The surface covered by this minibinder was a largely nonpolar patch on a phospholipase/carboxylesterase from Atopomonas hussainii, where an exposed strand edge lay beside a helix. The target sequence may represent a single domain of the enzyme.

Target: MAGFSQGGAVALHCAYRILQQPLAGVIGLSTYLLNSGEPANATNLAQTPLLYLHGQRDDVVPFRLGQHACAALSELGVSLTAYQHAGYHEVPASCLELIQTWLSERLP

Starting binder, 73 residues: SFERALLRLARRRLPGAYTPGGVVITIREFLDVYRDVYRERPGEVSPAALSRRNIARAFALVLRFLIEDDLRQ

Modelled complex:
Amino acid sequence: MAGFSQGGAVALHCAYRILQQPLAGVIGLSTYLLNSGEPANATNLAQTPLLYLHGQRDDVVPFRLGQHACAALSELGVSLTAYQHAGYHEVPASCLELIQTWLSERLP
Amino acid sequence: SFERALLRLARRRLPGAYTPGGVVITIREFLDVYRDVYRERPGEVSPAALSRRNIARAFALVLRFLIEDDLRQ
């Protein structure tokens, strides 16, 4: 599952709090964590790796919100790979190879 | 080209990927589109196009394309 901006917040929420079984991976792009009363699923936290990308100059979703999300998920035991770029609220073409490489290692 | 056909079909077939203020797609939704484009172009792509590497590359391209399309709204 991959999500950008608010779609990323939905993807993270779904992957770690809603789904009954782990995914092969989740990709969070320029995103944040939703505040929810729902507990995180321990199996999904342990078995769903995260790729996180965010622009340092993001003027829509401040970079610090994504850093907070990564810190929180890492503390809960998520295996995550975080990457930051110098851009804004976007996914630069230079990030495509990173996404491709990360995903190809995790496809069935 | 296969990639251009993939991007055009993805834009038409993945309207549920667009959420308020963002994009979300699953590998299953993507693969449905990918298989349809593959079937419509017999002889143009080898079975190697179904490798993990080529699927991952195509997914990354479609993901970025949908995000850029959303940002233009």
């Amino acid at each position: 599952m991959a999500g950008f901006s608010q779609g990323g917040a939905v993807a993270l929420h779904c992957a770690y709090r809603i789904l009954q079984q782990p995914l092969a991976g989740v990709i969070g792009l320029s995103t944040y964590l939703l505040n929810s009363g729902e507990p995180a699923n321990a199996t999904n936290l342990a078995q769903t790796p995260l790729l996180y990308l965010h622009g340092q100059r993001d003027d829509v979703v401040p970079f610090r919100l994504g850093q907070h999300a990564c810190a929180a998920l890492s503390e809960l035991g998520v295996s995550l790979t975080a990457y930051q770029h110098a851009g804004y609220h976007e996914v630069p073409a230079s990030c495509l190879e990173l996404i491709q490489t990360w995903l190809s290692e995790r496809l069935p | 080209s296969f990639e251009r056909a993939l991007l055009r079909l993805a834009r038409r077939r993945l309207p549920g990927a667009y959420t308020p203020g963002g994009v979300v797609i699953t590998i299953r939704e993507f693969l449905d589109v990918y298989r349809d484009v593959y079937r419509e172009r017999p002889g143009e792509v080898s079975p190697a196009a179904l490798s993990r590497r080529n699927i991952a590359r195509a997914f990354a391209l479609v993901l970025r394309f949908l995000i850029e399309d959303d940002l233009r709204q």

All structures and binding outcomes here were computed, and none was checked by experiment.

Binder Val23 and Ile25 paired through their backbones with target Phe4 and Ala2, while the binder's third helix ran across the patch from target Leu107 to Phe4. Each step mutated the best design so far, and only predicted improvements were carried forward.

## Step 1: A56L

Binder Ala56, in the third helix, sat against target Gln100, Leu103 and Ser104. The interaction made by the A56L variant was predicted to lose strength against the starting design. Leucine kept Leu103 and Ser104 but left Gln100. Some new contacts formed nearby, while binder Ile55 came off target Leu107, suggesting that the extra bulk shifted the helix.

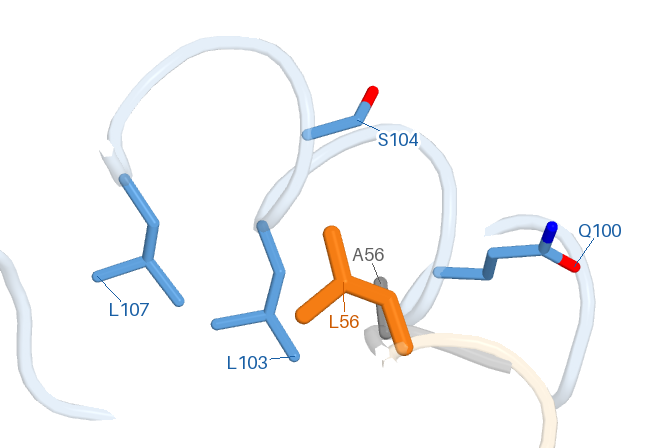
A56L beside target Gln100, Leu103, Ser104 and Leu107, with the old side chain gray, the new one orange and target residues blue. In every panel, a dashed line is a polar contact in that particular model; the discussion ignores those that don't recur across predictions.

## Step 2: D32P

Asp32, in the binder's second helix, had no lasting contact with the target. The D32P variant's predicted grip was tighter than before, and the mutation was kept. Proline made no lasting contact either, so the contacts did not explain the gain.

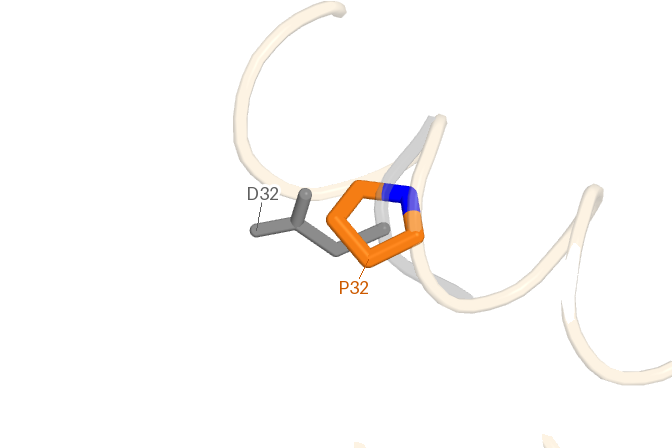
D32P, with no target residue near enough to draw.

## Step 3: V23N+L71Y

Both binder residues met target Phe4, Val23 by backbone pairing and Leu71 by packing from the third helix. For V23N+L71Y, the interface was predicted to bind far worse. No reliable bound arrangement emerged. Asparagine suits strands less well than valine and may have unsettled the pairing, though tyrosine could also have contributed.

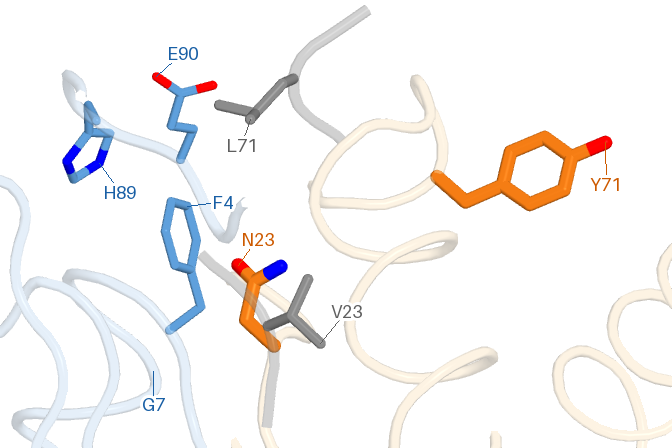
V23N+L71Y near target Phe4, Gly7, His89 and Glu90.

## Step 4: I25F+R52S

Binder Ile25 paired with target Ala2, while binder Arg52 lay against target Leu107 and hydrogen-bonded to its backbone. With I25F+R52S, predicted binding deteriorated sharply. Phenylalanine preserved the pairing, but binder Val24 lost target Met1, and serine traded Leu107 for a bond to the backbone of target Pro108. Crowding at the strand, lost packing at the helix, or both may have been responsible.

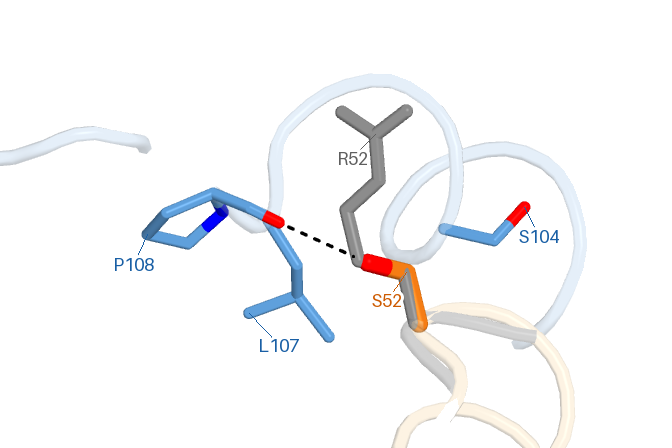
R52S near target Ser104, Leu107 and Pro108.

## Step 5: R57Y+L71Y

Along the binder's third helix, Arg57 rested on target Gln100 and Leu71 on target Phe4. Carrying R57Y+L71Y, the binder was expected to attach less firmly. Tyr57 retained Gln100, which also gained a hydrogen bond from the backbone of binder Arg53, but Tyr71 had no steady partner. Losing the nonpolar contact with Phe4 was a plausible cause, although neither mutation was tested alone.

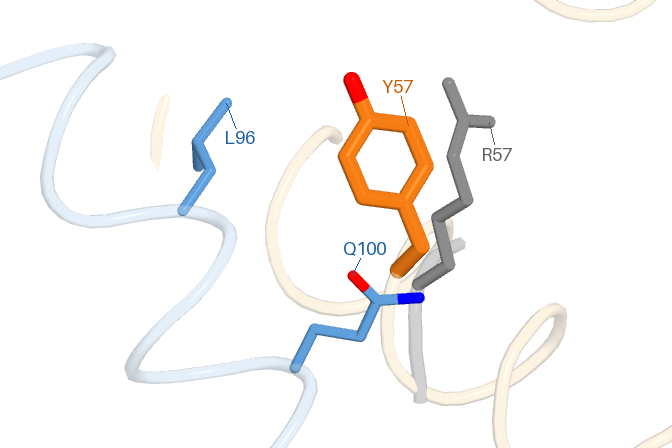
R57Y near target Leu96 and Gln100.

## Step 6: L61P+R64I

Binder Leu61 only grazed target Leu96, whereas binder Arg64 hydrogen-bonded to the backbone of target Val91 and lay along Pro92, Ala93 and Leu96. The modelled interaction of L61P+R64I lost much of its strength against the best design so far. The binder could not be placed with confidence. Proline probably disturbed the helix, and an isoleucine side chain cannot form a hydrogen bond, but these effects could not be separated.

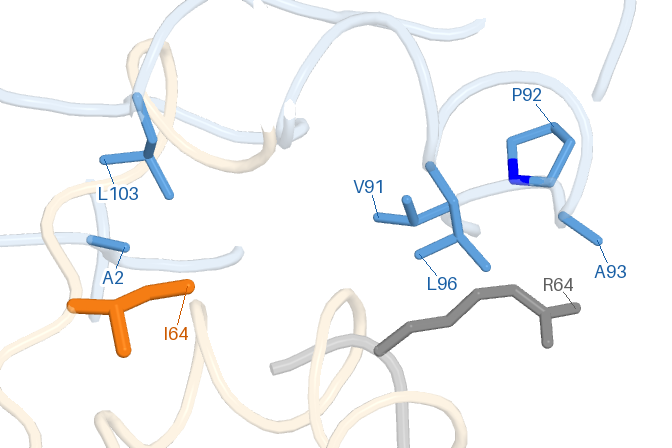
R64I, with the variant laid onto the earlier design's pose, near target Val91, Pro92, Ala93 and Leu96.

## Step 7: F59V+L71V

Binder Phe59 bridged Ala2 on the target's strand and Leu103 on its helix, and binder Leu71 touched target Phe4. The computed grip of F59V+L71V was much looser than before. Val71 still reached Phe4, but Val59 held only Leu103. Removing the ring may have left a cavity, though shortening Leu71 could also have mattered.

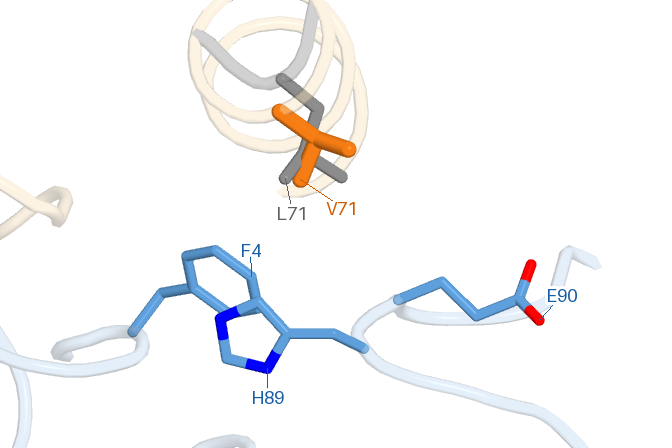
L71V near target Phe4, His89 and Glu90.

## Step 8: R28A+P42R

Arg28 and Pro42 lay in the binder's second helix, neither in steady contact with the target. For R28A+P42R, the interface was predicted to bind better, and both mutations were retained. The new residues also stayed clear of the target. Alanine and arginine both suit helices, so a steadier fold was possible, but the contacts offered no explanation.

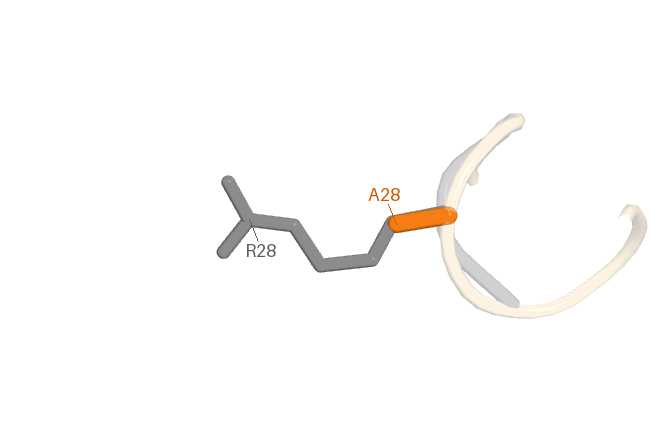
R28A, with no target residue close enough to show.

## Step 9: G21S+R52Q

The backbone of Gly21, in a binder loop, hydrogen-bonded to target Ser5 and Gln6, and binder Arg52 engaged target Leu107. For G21S+R52Q, predicted binding deteriorated. Glutamine kept the Leu107 contacts and added a bond to the backbone of target Pro108, whereas serine lost the loop's hydrogen bonds and merely leaned on Gln6. This suggested, without proof, that the loop needed glycine's backbone freedom.

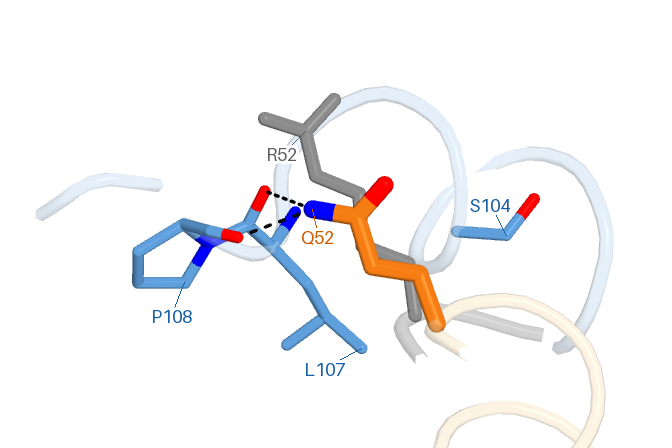
R52Q near target Ser104, Leu107 and Pro108.

## Step 10: R64E

Binder Arg64 stretched over target Pro92, Ala93 and Leu96 to the backbone of Val91. Carrying R64E, the binder was predicted to attach less firmly. Glutamate touched only Leu96, and binder Ala60 lost target Ile99. A carboxylate cannot donate a hydrogen bond to a backbone carbonyl, which probably cost the binder its hold on this target loop.

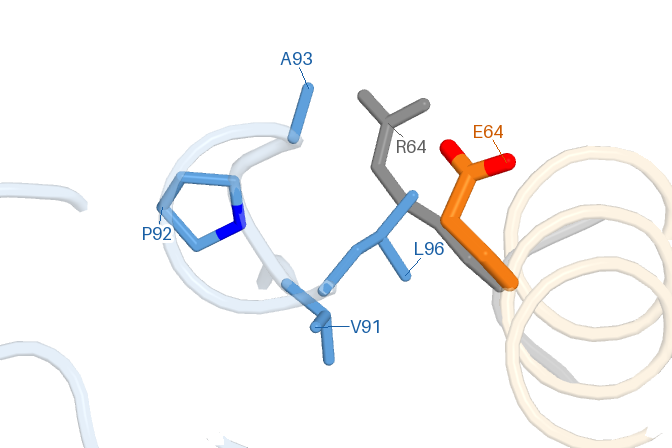
R64E near target Val91, Pro92, Ala93 and Leu96.

## Step 11: T19I+D70S

Binder Thr19, in the loop before the strand, just brushed target Gly7, and binder Asp70, in the third helix, had no steady target partner. The predicted interaction of T19I+D70S gained strength over the best design so far, and both mutations were kept. Isoleucine settled against target Gln6 and Gly7, while serine remained unengaged. The added packing from a larger, nonpolar side chain seemed the likelier contribution.

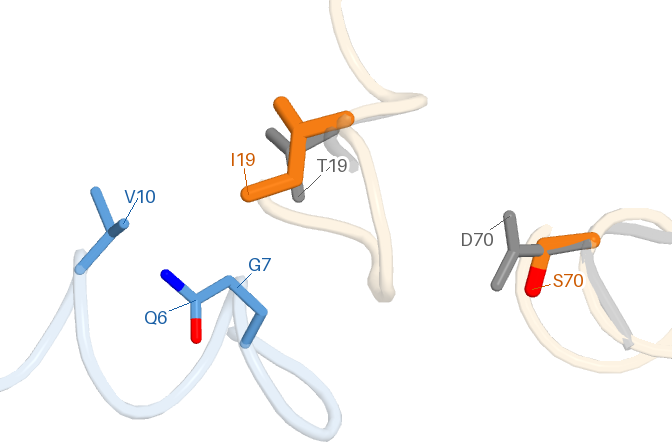
T19I+D70S with target Gln6, Gly7 and Val10.

## Step 12: I19D+A60R

Binder Ile19 now covered target Gln6 and Gly7, and binder Ala60 fitted against target Ile99 and Gln100. The expected grip of I19D+A60R was far looser than before. No dependable model of the complex resulted. Both mutations put charge at packed sites, and arginine may also have been too large to fit between the helices.

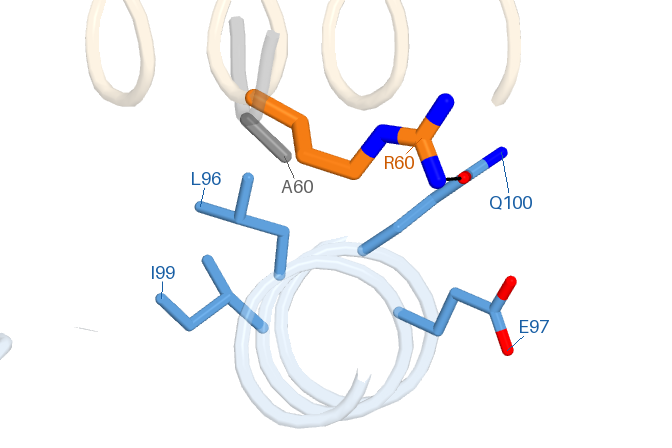
A60R near target Leu96, Glu97, Ile99 and Gln100.

## Step 13: R64H

Binder Arg64 still linked the backbone of target Val91 with packing on Pro92, Ala93 and Leu96. For R64H, the interface was predicted to bind about as well as before, so arginine stayed. Histidine preserved the hydrogen bond and lay against Val91, Ala93 and Leu96. Set beside glutamate, this implied that a hydrogen-bond donor mattered more here than arginine's length.

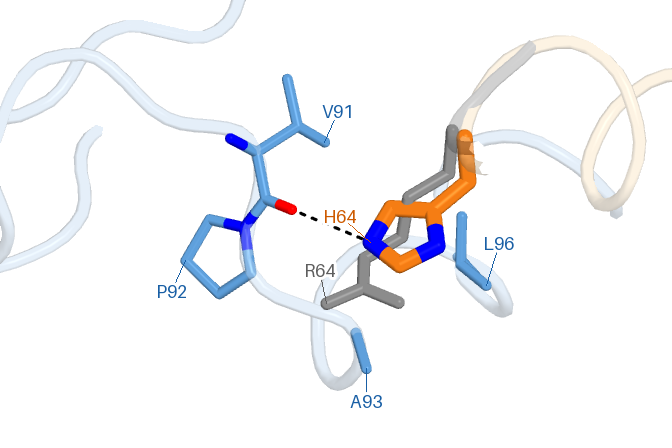
R64H near target Val91, Pro92, Ala93 and Leu96.

## Step 14: I19A

I19A trimmed the binder side chain that lay on target Gln6 and Gly7. Computed binding deteriorated. Alanine made no persistent contact, and because nothing else was mutated, the result supported the inference that isoleucine's packing was useful.

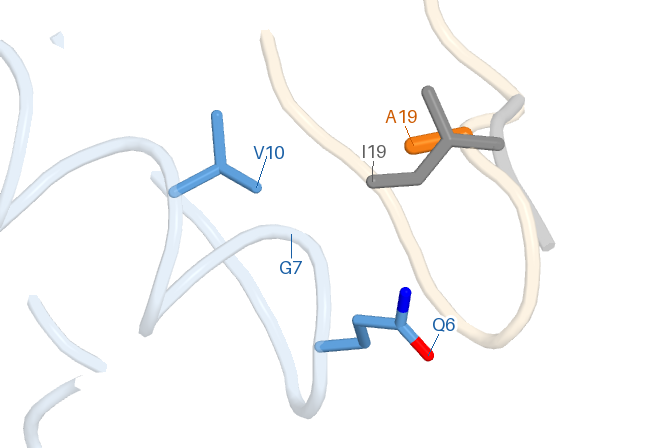
I19A near target Gln6, Gly7 and Val10.

## Step 15: L61I+I67N

In the binder's third helix, Leu61 skimmed target Leu96 and Ile67 pressed on target Phe4. Carrying L61I+I67N, the binder was expected to attach less firmly. Both positions kept their partners, and binder Arg53 and Arg64 even added contacts with target Gln100 and Val91, respectively. The contacts alone did not explain the decline, though a polar amide against the Phe4 ring may have been costly.

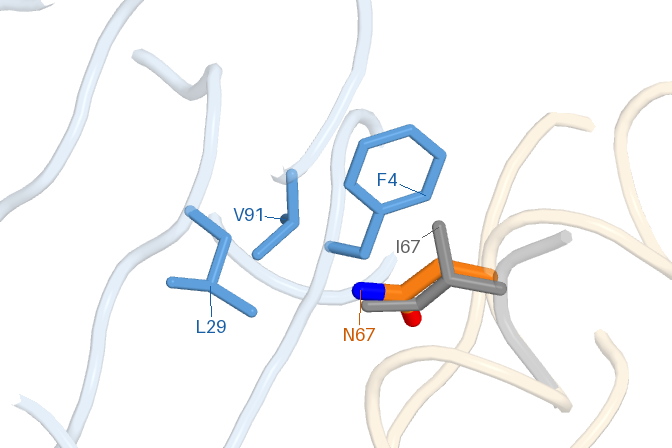
I67N near target Phe4, Leu29 and Val91.

## Step 16: I55Y+A56E

Binder Ile55 rested on target Leu107, and its neighbour Ala56 on target Gln100, Leu103 and Ser104. The modelled interaction of I55Y+A56E lost a great deal of strength against the best design so far. Tyrosine scarcely met Leu107, and glutamate, like leucine earlier, lost Gln100. This again suggested limited room at position 56, although tyrosine may have shared the blame.

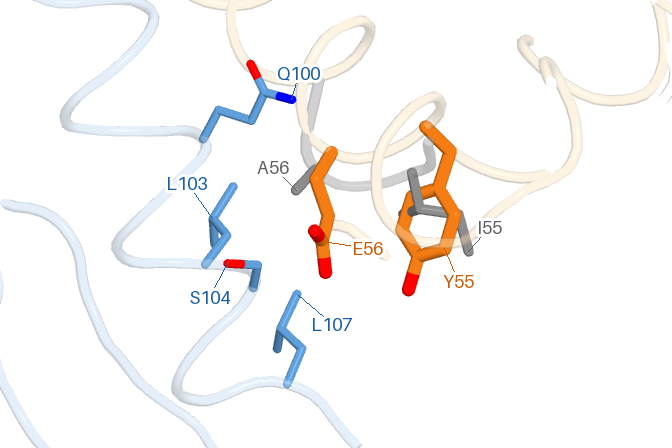
I55Y+A56E near target Gln100, Leu103, Ser104 and Leu107.

## The final design and the target's preferences

The best design overall came from step 11 and carried T19I+R28A+D32P+P42R+D70S. It was predicted to bind far better than the start, with a confidently modelled interface.

Final binder: SFERALLRLARRRLPGAYIPGGVVITIAEFLPVYRDVYRERRGEVSPAALSRRNIARAFALVLRFLIEDSLRQ

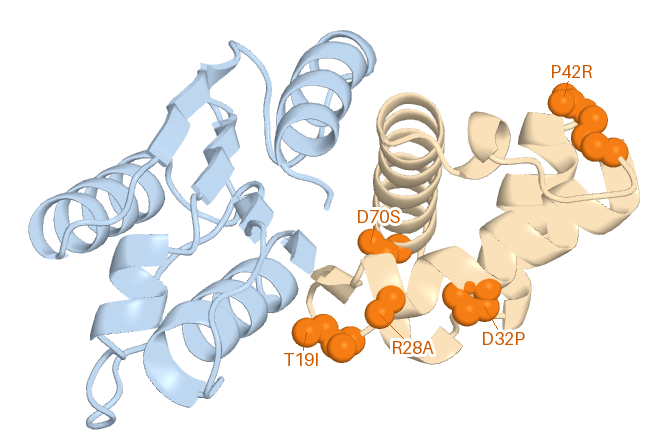
The final complex, with the target pale blue, the binder pale orange and side chains that differ from the start as orange spheres.

The predictions favored a binder that paired with the target's strand edge and covered the adjoining nonpolar surface with a helix. At the edge, they favored a sizeable hydrophobic residue at binder position 19, glycine at 21, and the strand-forming Val23 and Ile25. Along the helix, they favored small residues at 56 and 60, facing target Gln100 and its neighbours, and a donor such as arginine or histidine at 64 for the backbone of target Val91.

Elsewhere in the favored interface, binder Arg52 and Ile55 covered target Leu107, the bulky Phe59 bridged target Ala2 and Leu103, and the aliphatic Ile67 and Leu71 met target Phe4. Binder Leu63, on target Ala2 and Leu29, was never varied. Among interface positions, only 19, 56 and 64 were mutated singly, so the other preferences were less certain.

The predictions went against variants with bulk or charge at 56 and 60, acidic residues at 19 and 64, asparagine at 23 or 67, or proline within the contacting helix. They also rewarded changes at second-helix positions that did not touch the target, so useful mutations were not confined to the interface.